# Tuning an antibody Fv against the toxin RelE

The target was the addiction module toxin RelE from Bacteroidota: MSYKIETIPVFDKQVKKLSKKHTSFKDDLTELALSLNEVPTQGIPLGNDCYKIRMAITSKGKGKSKGARLITHIYFSGEIIYMLYVFDKSEIENISPKKIKELLSYISR

The starting Fv, with VH and VL each numbered sequentially, was: VH: EVQLVESGGGLVQPGGSLRLSCAASGFTLSDYDMVWVRQAPGKGLEWVAFIEDDSGSTYYADTMKGRFTISRDNSKNTLYLQMNSLRAEDTAVYYCTRINTNTIILDVWGQGTLVTVSS VL: DIQMTQSPSSLSASVGDRVTITCSASSSIRNVYWYQQKPGKSPKPWIYRISNLESGVPSRFSGSGSGTDFTLTISSLQPEDFATYYCQHLDRYKFTFGQGTKVEIK

Predicted complex (target, then binder):
């Protein structure tokens, strides 16, 4: 069972920002992406088949609880995992239903 | 070594208030989403309240909304449940519990504290 | 709002029996979690995401299901398995528990 990983522009912008700030970020994200192929429904459910997943930023040296948060949407029938958003815990952390709806609007399926 | 210990339960009259405490040891409380679950004598488990670690946003079961408040004090590594306008049907053992960051199961439970609401 | 209904509410069984507990959701859900609770004790995490055993859970336990119907199975019941088992669902910060299934010694 193999899910394809897809991203949206707002996610890509956040990856660029965090990669400049944290040297390990791209490697950490790659490791998480590999684990999603095994367990697509990781993280706490946010509704609308969206999940919030904790991710370590290894170069911070503080573990998952003080690292980043990844927002995913799982399209089960198409076997696609959309990476919608990513942020450091120190950023604005409230992922409201309104924000989820906004992020989902970038998906064309 | 990871533990949750509830306290503050007891006998209270209808309409009264109690504040339950949940002391965490072996981990930093503010790093986890936390939950209160209750169990009336001889009955099943019932969700009470949820607090997010990231935003501090709080969520409540419909029957507790407006009467109960979940909060935490990070400096004391302690979770709280403020219970107001108590009713006989609030009689239960109250557990604090922790959401596992990877599996999302409620992985650490306290021993519970009994709240009895009776005239 | 999702309702979780366990069946049976209780059962009596002998050591060595195969026991199956079901958990039915009022509409399709993605994941179910199971807890074991012995009298006078706090619940213990038991099975996560339908079929994954928590550390220390004996291999005689298994979980399965999809859609609305989920099961916990004990292949050969042991004396230490007599307990109440709860299924649970989480949706957008709301936890819903089944009413529990009590497994008793016959």
């Amino acid at each position: 069972m193999s899910y394809k990983i897809e991203t949206i522009p707002v996610f890509d912008k956040q990856v660029k920002k965090l990669s400049k700030k944290h040297t390990s970020f791209k490697d950490d994200l790659t490791e998480l992406a590999l684990s999603l192929n095994e367990v697509p429904t990781q993280g706490i459910p946010l509704g609308n088949d969206c999940y919030k997943i904790r991710m370590a930023i290894t170069s911070k040296g503080k573990g998952k609880s003080k690292g980043a948060r990844l927002i995913t949407h799982i399209y089960f029938s198409g076997e696609i995992i959309y990476m919608l958003y990513v942020f450091d815990k120190s950023e604005i952390e409230n992922i409201s239903p309104k924000k989820i709806k906004e992020l989902l609007s970038y998906i064309s399926r | 070594e990871v533990q949750l210990v509830e306290s503050g339960g007891g006998l209270v009259q209808p309409g009264g208030s109690l504040r339950l405490s949940c002391a965490a040891s072996g981990f930093t409380l503010s790093d986890y989403d936390m939950v209160w679950v209750r169990q009336a004598p001889g009955k099943g488990l019932e969700w009470v309240a949820f607090i997010e670690d990231d935003s501090g946003s709080t969520y409540y079961a419909d029957t507790m909304k407006g009467r109960f408040t979940i909060s935490r004090d990070n400096s004391k590594n302690t979770l709280y449940l403020q219970m107001n306008s108590l009713r006989a049907e609030d009689t239960a053992v109250y557990y604090c519990t922790r959401i596992n960051t990877n599996t999302i199961i409620l992985d650490v439970w306290g021993q519970g504290t009994l709240v009895t609401v009776s005239s | 709002d999702i309702q979780m209904t366990q069946s049976p509410s209780s059962l009596s069984a002998s050591v060595g029996d195969r026991v199956t507990i079901t958990c039915s959701a009022s509409s399709s859900i993605r994941n179910v979690y199971w807890y074991q609770q012995k009298p006078g004790k706090s619940p213990k995490p038991w099975i996560y995401r339908i079929s994954n055993l928590e550390s220390g859970v004996p291999s005689r336990f298994s979980g399965s299901g999809s859609g609305t119907d989920f099961t916990l199975t004990i292949s050969s019941l042991q004396p230490e398995d007599f307990a109440t088992y709860y299924c649970q669902h989480l949706d957008r910060y709301k936890f819903t528990f089944g009413q529990g299934t009590k497994v008793e010694i016959k």

All structures and effects on binding described here were computed by a predictive model, not measured at the bench.

## The acidic VH loops and the CDR3 contacts

The first variant combined VH Y32M/D53G with VL D91P, and the calculation strongly disfavored it against its parent, the starting design. VH Asp53, in CDR-H2, had formed salt bridges with target Arg54, Arg69 and Lys89, whereas VH Tyr32 only grazed target Arg54 and VL Asp91 hardly reached target Gly47. The mutated Fv could not be placed reliably on RelE. Removing a carboxylate from a basic patch was a plausible cause, but glycine and proline also alter backbone flexibility, and no mutation could be blamed alone.

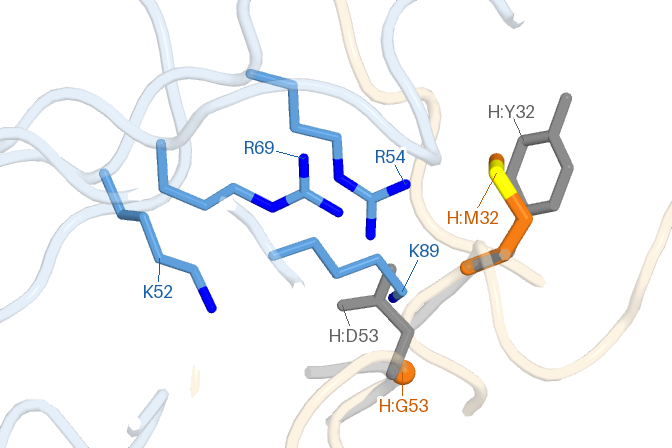
VH D53G and Y32M are laid onto the parent's pose near target Lys52, Arg54, Arg69 and Lys89, with old side chains gray, new ones orange and target residues blue. Throughout, dashed lines are the polar contacts of just the one model drawn; the discussion ignores those that don't recur across predictions.

VH I99L/N102D together with VL L90I was favored by the calculation and became the parent. In CDR-H3, VH Asn102 had hydrogen-bonded to Lys64 on a target loop, and the similarly sized aspartate turned that contact into a salt bridge. In CDR-L3, VL Ile90 kept the leucine's contact with target Pro45 and also reached Ile44 on the same strand. VH residue 99 only brushed target Ile44 before and after. Both charge pairing and fuller nonpolar packing may have helped, though their shares were not separated.

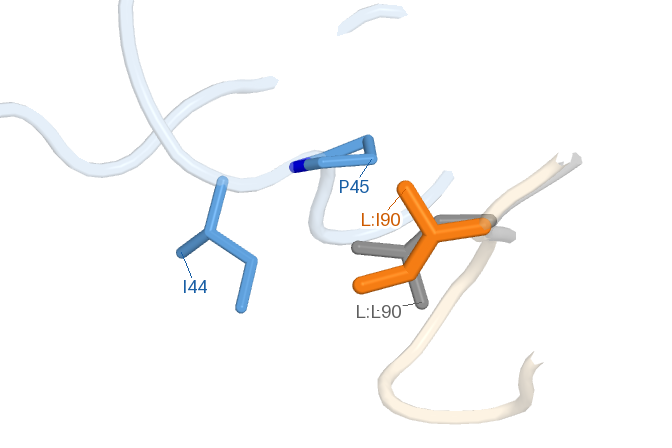
VL L90I is shown beside target Ile44 and Pro45.

The calculation strongly disfavored VH E52Y. This CDR-H2 glutamate had made a salt bridge with target Lys52 and a hydrogen bond with target Asn94, and with tyrosine no dependable binding arrangement emerged. A bulky, neutral ring was probably a poor substitute for a carboxylate serving these polar partners.

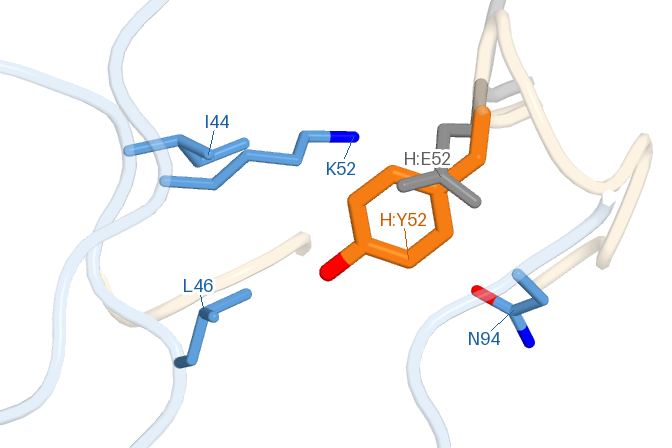
VH E52Y appears with target Ile44, Leu46, Lys52 and Asn94.

## CDR-L1 and the target's nonpolar strand

VL R30S, in CDR-L1, was disfavored. The arginine had paired with target Asp49 while resting against Phe76 on a target helix. Serine, short and uncharged, made only glancing contact with target Tyr51 and Phe76. Elsewhere, a backbone hydrogen bond between VH Asp31 and target Arg54 disappeared, so the cost may have extended beyond the mutated loop.

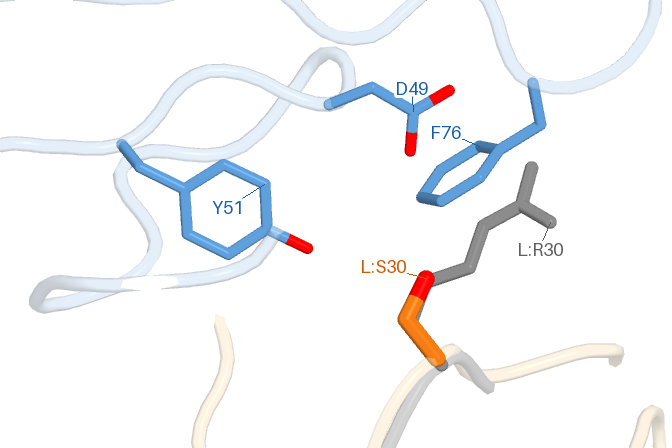
VL R30S is drawn with target Asp49, Tyr51 and Phe76.

Exchanging one isomer for another, VH I104L was heavily disfavored by the calculation. This CDR-H3 isoleucine had lain against target Gly43 and Ile44, and the leucine variant had no trustworthy predicted pose. The two side chains are similarly hydrophobic, but isoleucine branches closer to the backbone. The result suggested that exact shape mattered here, either for fitting the target or for supporting the loop.

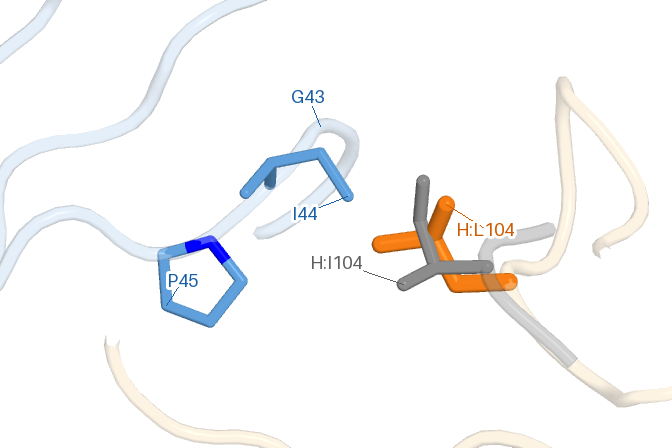
VH I104L is shown next to target Gly43, Ile44 and Pro45.

A variant joining VH L99N to VL R49H/Y93R was strongly disfavored. In the parent, VL Tyr93 had covered target Ile44 and Leu46, VL Arg49 had leaned on target Val39, and VH Leu99 had sat at the fringe of target Ile44. The model could not settle on a complex after the change. Putting polar and charged groups near a nonpolar strand was a likely problem, although the individual effects remained unresolved.

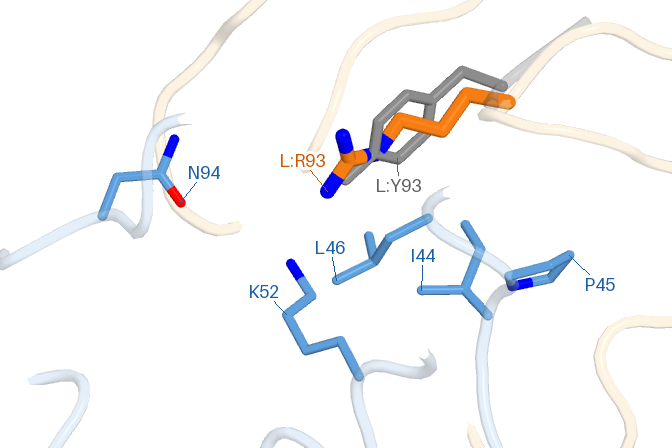
VL Y93R appears among target Ile44, Pro45, Leu46, Lys52 and Asn94.

## Charged partners across the interface

The calculation favored VH D53E, which was carried forward. In the parent's model, VH Asp53 had formed a salt bridge only with target Arg54. Glutamate kept that bridge, packed against the same arginine and also paired with target Arg69. Its extra methylene presumably let the same negative charge sit more comfortably between the basic side chains.

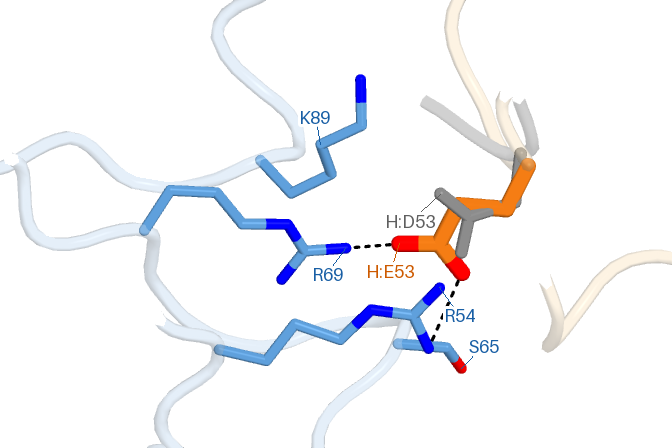
VH D53E is shown with target Arg54, Ser65, Arg69 and Lys89.

Against this new parent, VH D102F was disfavored by a wide margin. The aspartate had formed a salt bridge with target Lys64, and the phenylalanine variant could not be positioned with confidence. A nonpolar ring offered neither that charge pair nor the hydrogen bond of the original asparagine, which suggested that this position needed a polar partner for the lysine.

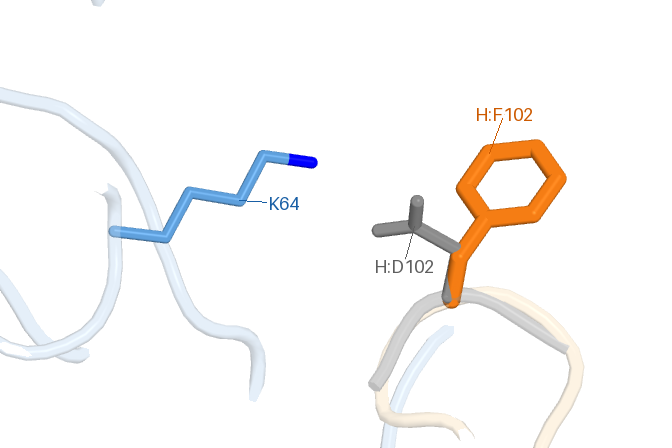
VH D102F is laid onto the parent's pose beside target Lys64.

VL R30Y came out disfavored in the calculation. Tyrosine preserved the packing against target Phe76 but gave up the salbridge-forming charge that had paired with target Asp49. Since an aromatic neighbor for Phe76 did not match arginine, the charge appeared to contribute something of its own.

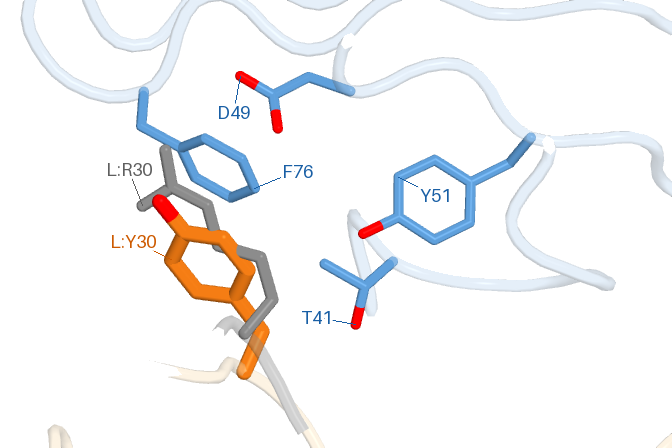
VL R30Y is drawn near target Thr41, Asp49, Tyr51 and Phe76.

When VH E53W/D102S was combined with VL R30H, the calculation strongly disfavored the result. Each replaced residue had been part of a charge pair: VH Glu53 with target Arg54 and Arg69, VH Asp102 with target Lys64, and VL Arg30 with target Asp49. No reliable complex was predicted with their largely neutral replacements. The combined loss of complementary charge was a reasonable explanation, and the bulk of tryptophan may have added to it.

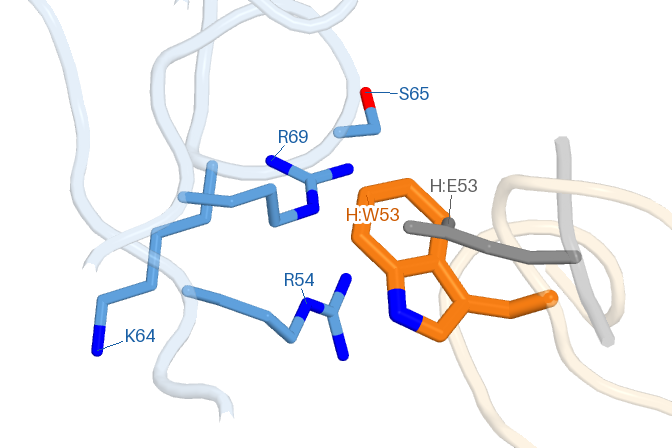
VH E53W appears with target Arg54, Lys64, Ser65 and Arg69.

VH D33H, in CDR-H1, was sharply disfavored. The aspartate's salt bridge with target Arg54 gave way to histidine packing against target Ile44, and VH Leu99 also settled against that isoleucine. The added packing apparently did not repay the lost charge pair, so new contacts alone were no guarantee of a better design.

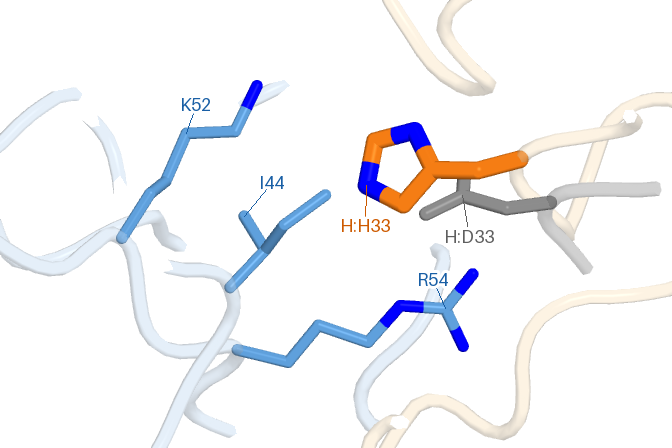
VH D33H is shown beside target Ile44, Lys52 and Arg54.

## The first and second CDRs of each chain

The calculation heavily disfavored VL R49I, in CDR-L2. Both side chains packed against target Val39, so the local contact did not explain the outcome. Farther away, VL Ile90 lost its contact with target Ile44, and VL Tyr93 lost target Leu46. Meanwhile VH Asp54 gained a salt bridge with target Arg54, and VL Asn31 a hydrogen bond to the backbone of target Thr41. The Fv may have shifted at the expense of its fit along the nonpolar strand.

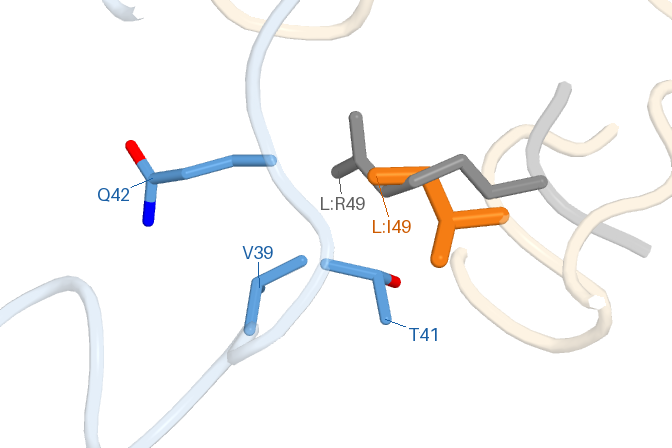
VL R49I is drawn with target Val39, Thr41 and Gln42.

VH Y32I/E53Q with VL R30M was neither favored nor disfavored to any clear degree, and the parent was retained. VH residue 32 had no persistent target contact in either form. VH Gln53 replaced the glutamate's salt bridges with hydrogen bonds to target Arg69 and the backbone of target Ser65. VL Met30 stayed against target Phe76 without pairing with Asp49, and VH Asp54 gained a backbone hydrogen bond with target Lys89. The new hydrogen bonds may have offset the missing charges. In this combination, at least, neither charge was indispensable.

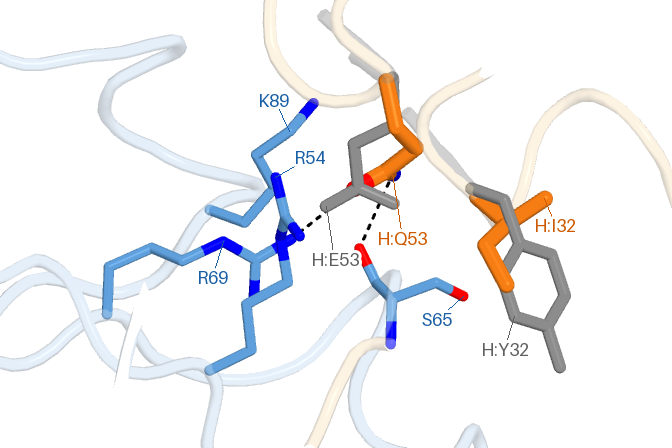
VH E53Q and Y32I appear with target Arg54, Ser65, Arg69 and Lys89.

## The CDR3 loops and neighboring CDR-L1

VH T101Y was favored by the calculation and joined the parent. Threonine at this CDR-H3 position had touched only target Arg54, while tyrosine lay against both Arg54 and Lys64. Arginine and lysine carry their charges on long hydrocarbon stems, and a broad aromatic ring probably made better use of those surfaces.

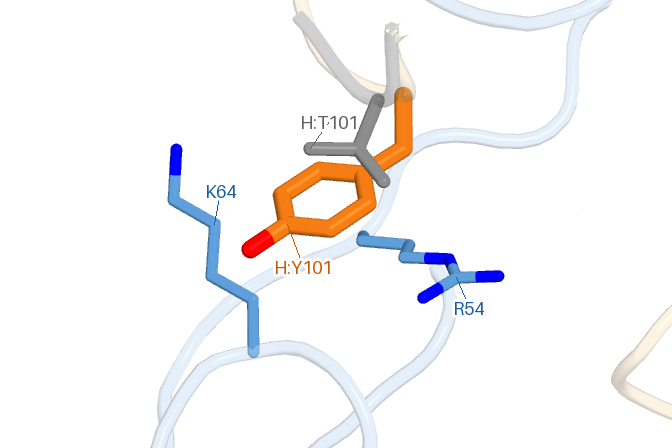
VH T101Y is shown with target Arg54 and Lys64.

Nearby, VH L99V was strongly disfavored. Leucine had only skimmed target Ile44, yet the valine variant yielded no convincing pose, an effect that direct contacts did not explain. Branching near the backbone was unlikely to be the whole cause, because the starting design had accommodated isoleucine here. The smaller valine perhaps gave CDR-H3 too little internal support.

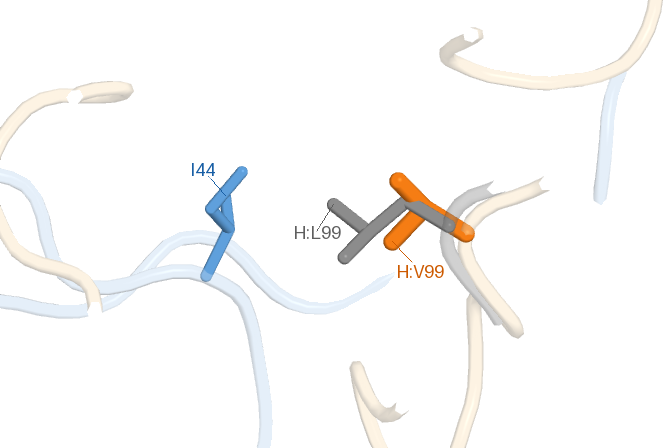
VH L99V is drawn beside target Ile44.

The calculation disfavored VH Y101F with VL I90V/D91T by a large margin. VH Phe101 kept contact with target Arg54 but lost Lys64, and VL Val90 kept target Pro45 but lost Ile44. VL Asp91 had by now been hydrogen-bonding to the backbone of target Gly47, whereas threonine merely grazed Pro45 and Gly47. A new hydrogen bond between VH Ser55 and target Asn94 evidently did not compensate. Several small losses may have added up, and none was tested alone.

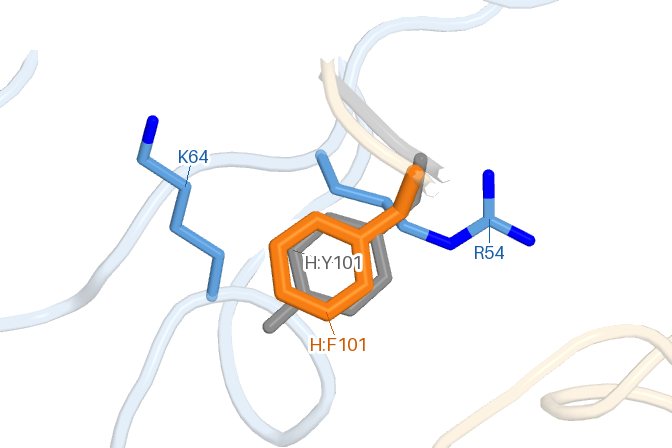
VH Y101F appears next to target Arg54 and Lys64.

VL R30Y, now made in the parent carrying VH Tyr101, was strongly disfavored. As before, the ring rested on target Phe76 and the salt bridge to target Asp49 vanished. This time VL Asp91 also lost its hydrogen bond to the backbone of target Gly47, while VH Phe50 gained contact with target Ile44. The disturbance to CDR-L3 might explain why the same mutation cost more in this background.

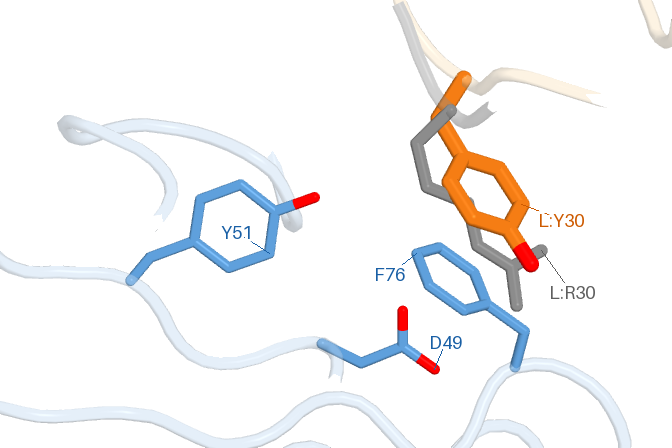
VL R30Y is shown with target Asp49, Tyr51 and Phe76.

## The interface as a whole

The best design carried VH D53E/I99L/T101Y/N102D and VL L90I. The calculation strongly favored it over the starting Fv, and its interface was predicted with confidence.

Its sequence was: VH: EVQLVESGGGLVQPGGSLRLSCAASGFTLSDYDMVWVRQAPGKGLEWVAFIEEDSGSTYYADTMKGRFTISRDNSKNTLYLQMNSLRAEDTAVYYCTRLNYDTIILDVWGQGTLVTVSS VL: DIQMTQSPSSLSASVGDRVTITCSASSSIRNVYWYQQKPGKSPKPWIYRISNLESGVPSRFSGSGSGTDFTLTISSLQPEDFATYYCQHIDRYKFTFGQGTKVEIK

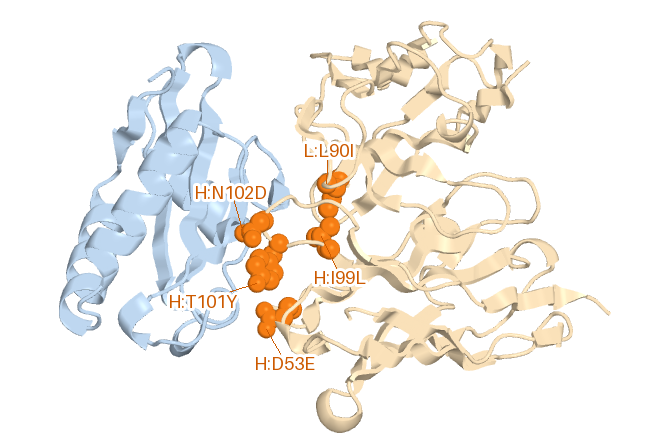
The whole final complex is shown with RelE pale blue, the Fv pale orange and the side chains that differ from the start as orange spheres.

The predictions favored an acidic VH surface facing the basic residues of RelE. VH Asp31 paired with target Lys66, VH Asp102 with target Lys64, and VH Glu52, Glu53 and Asp54 together engaged target Lys52, Arg54, Arg69 and Lys89. At VH 53, glutamate was preferred to aspartate, and glutamine was tolerated in one combination, pointing to a long polar side chain. Tyrosine at VH 101 added packing along target Arg54 and Lys64. VH Asp33 was much preferred to histidine, although its salt bridge was not among the final model's contacts.

Along target Gly43 to Gly47, the predictions favored closely fitted side chains: isoleucine at VH 104 and VL 90, tyrosine at VL 93, and aspartate at VL 91 to meet the target backbone. Arginine was the preferred residue at VL 30, where it served both target Asp49 and Phe76, and at VL 49 beside target Val39.

The changes to avoid, by these predictions, were rings in place of the paired VH acids, serine or tyrosine at VL 30, and a smaller side chain at VH 99. Even conservative hydrophobic swaps near target Ile44 could be costly, while the favored variants kept their parent's key contacts and extended them.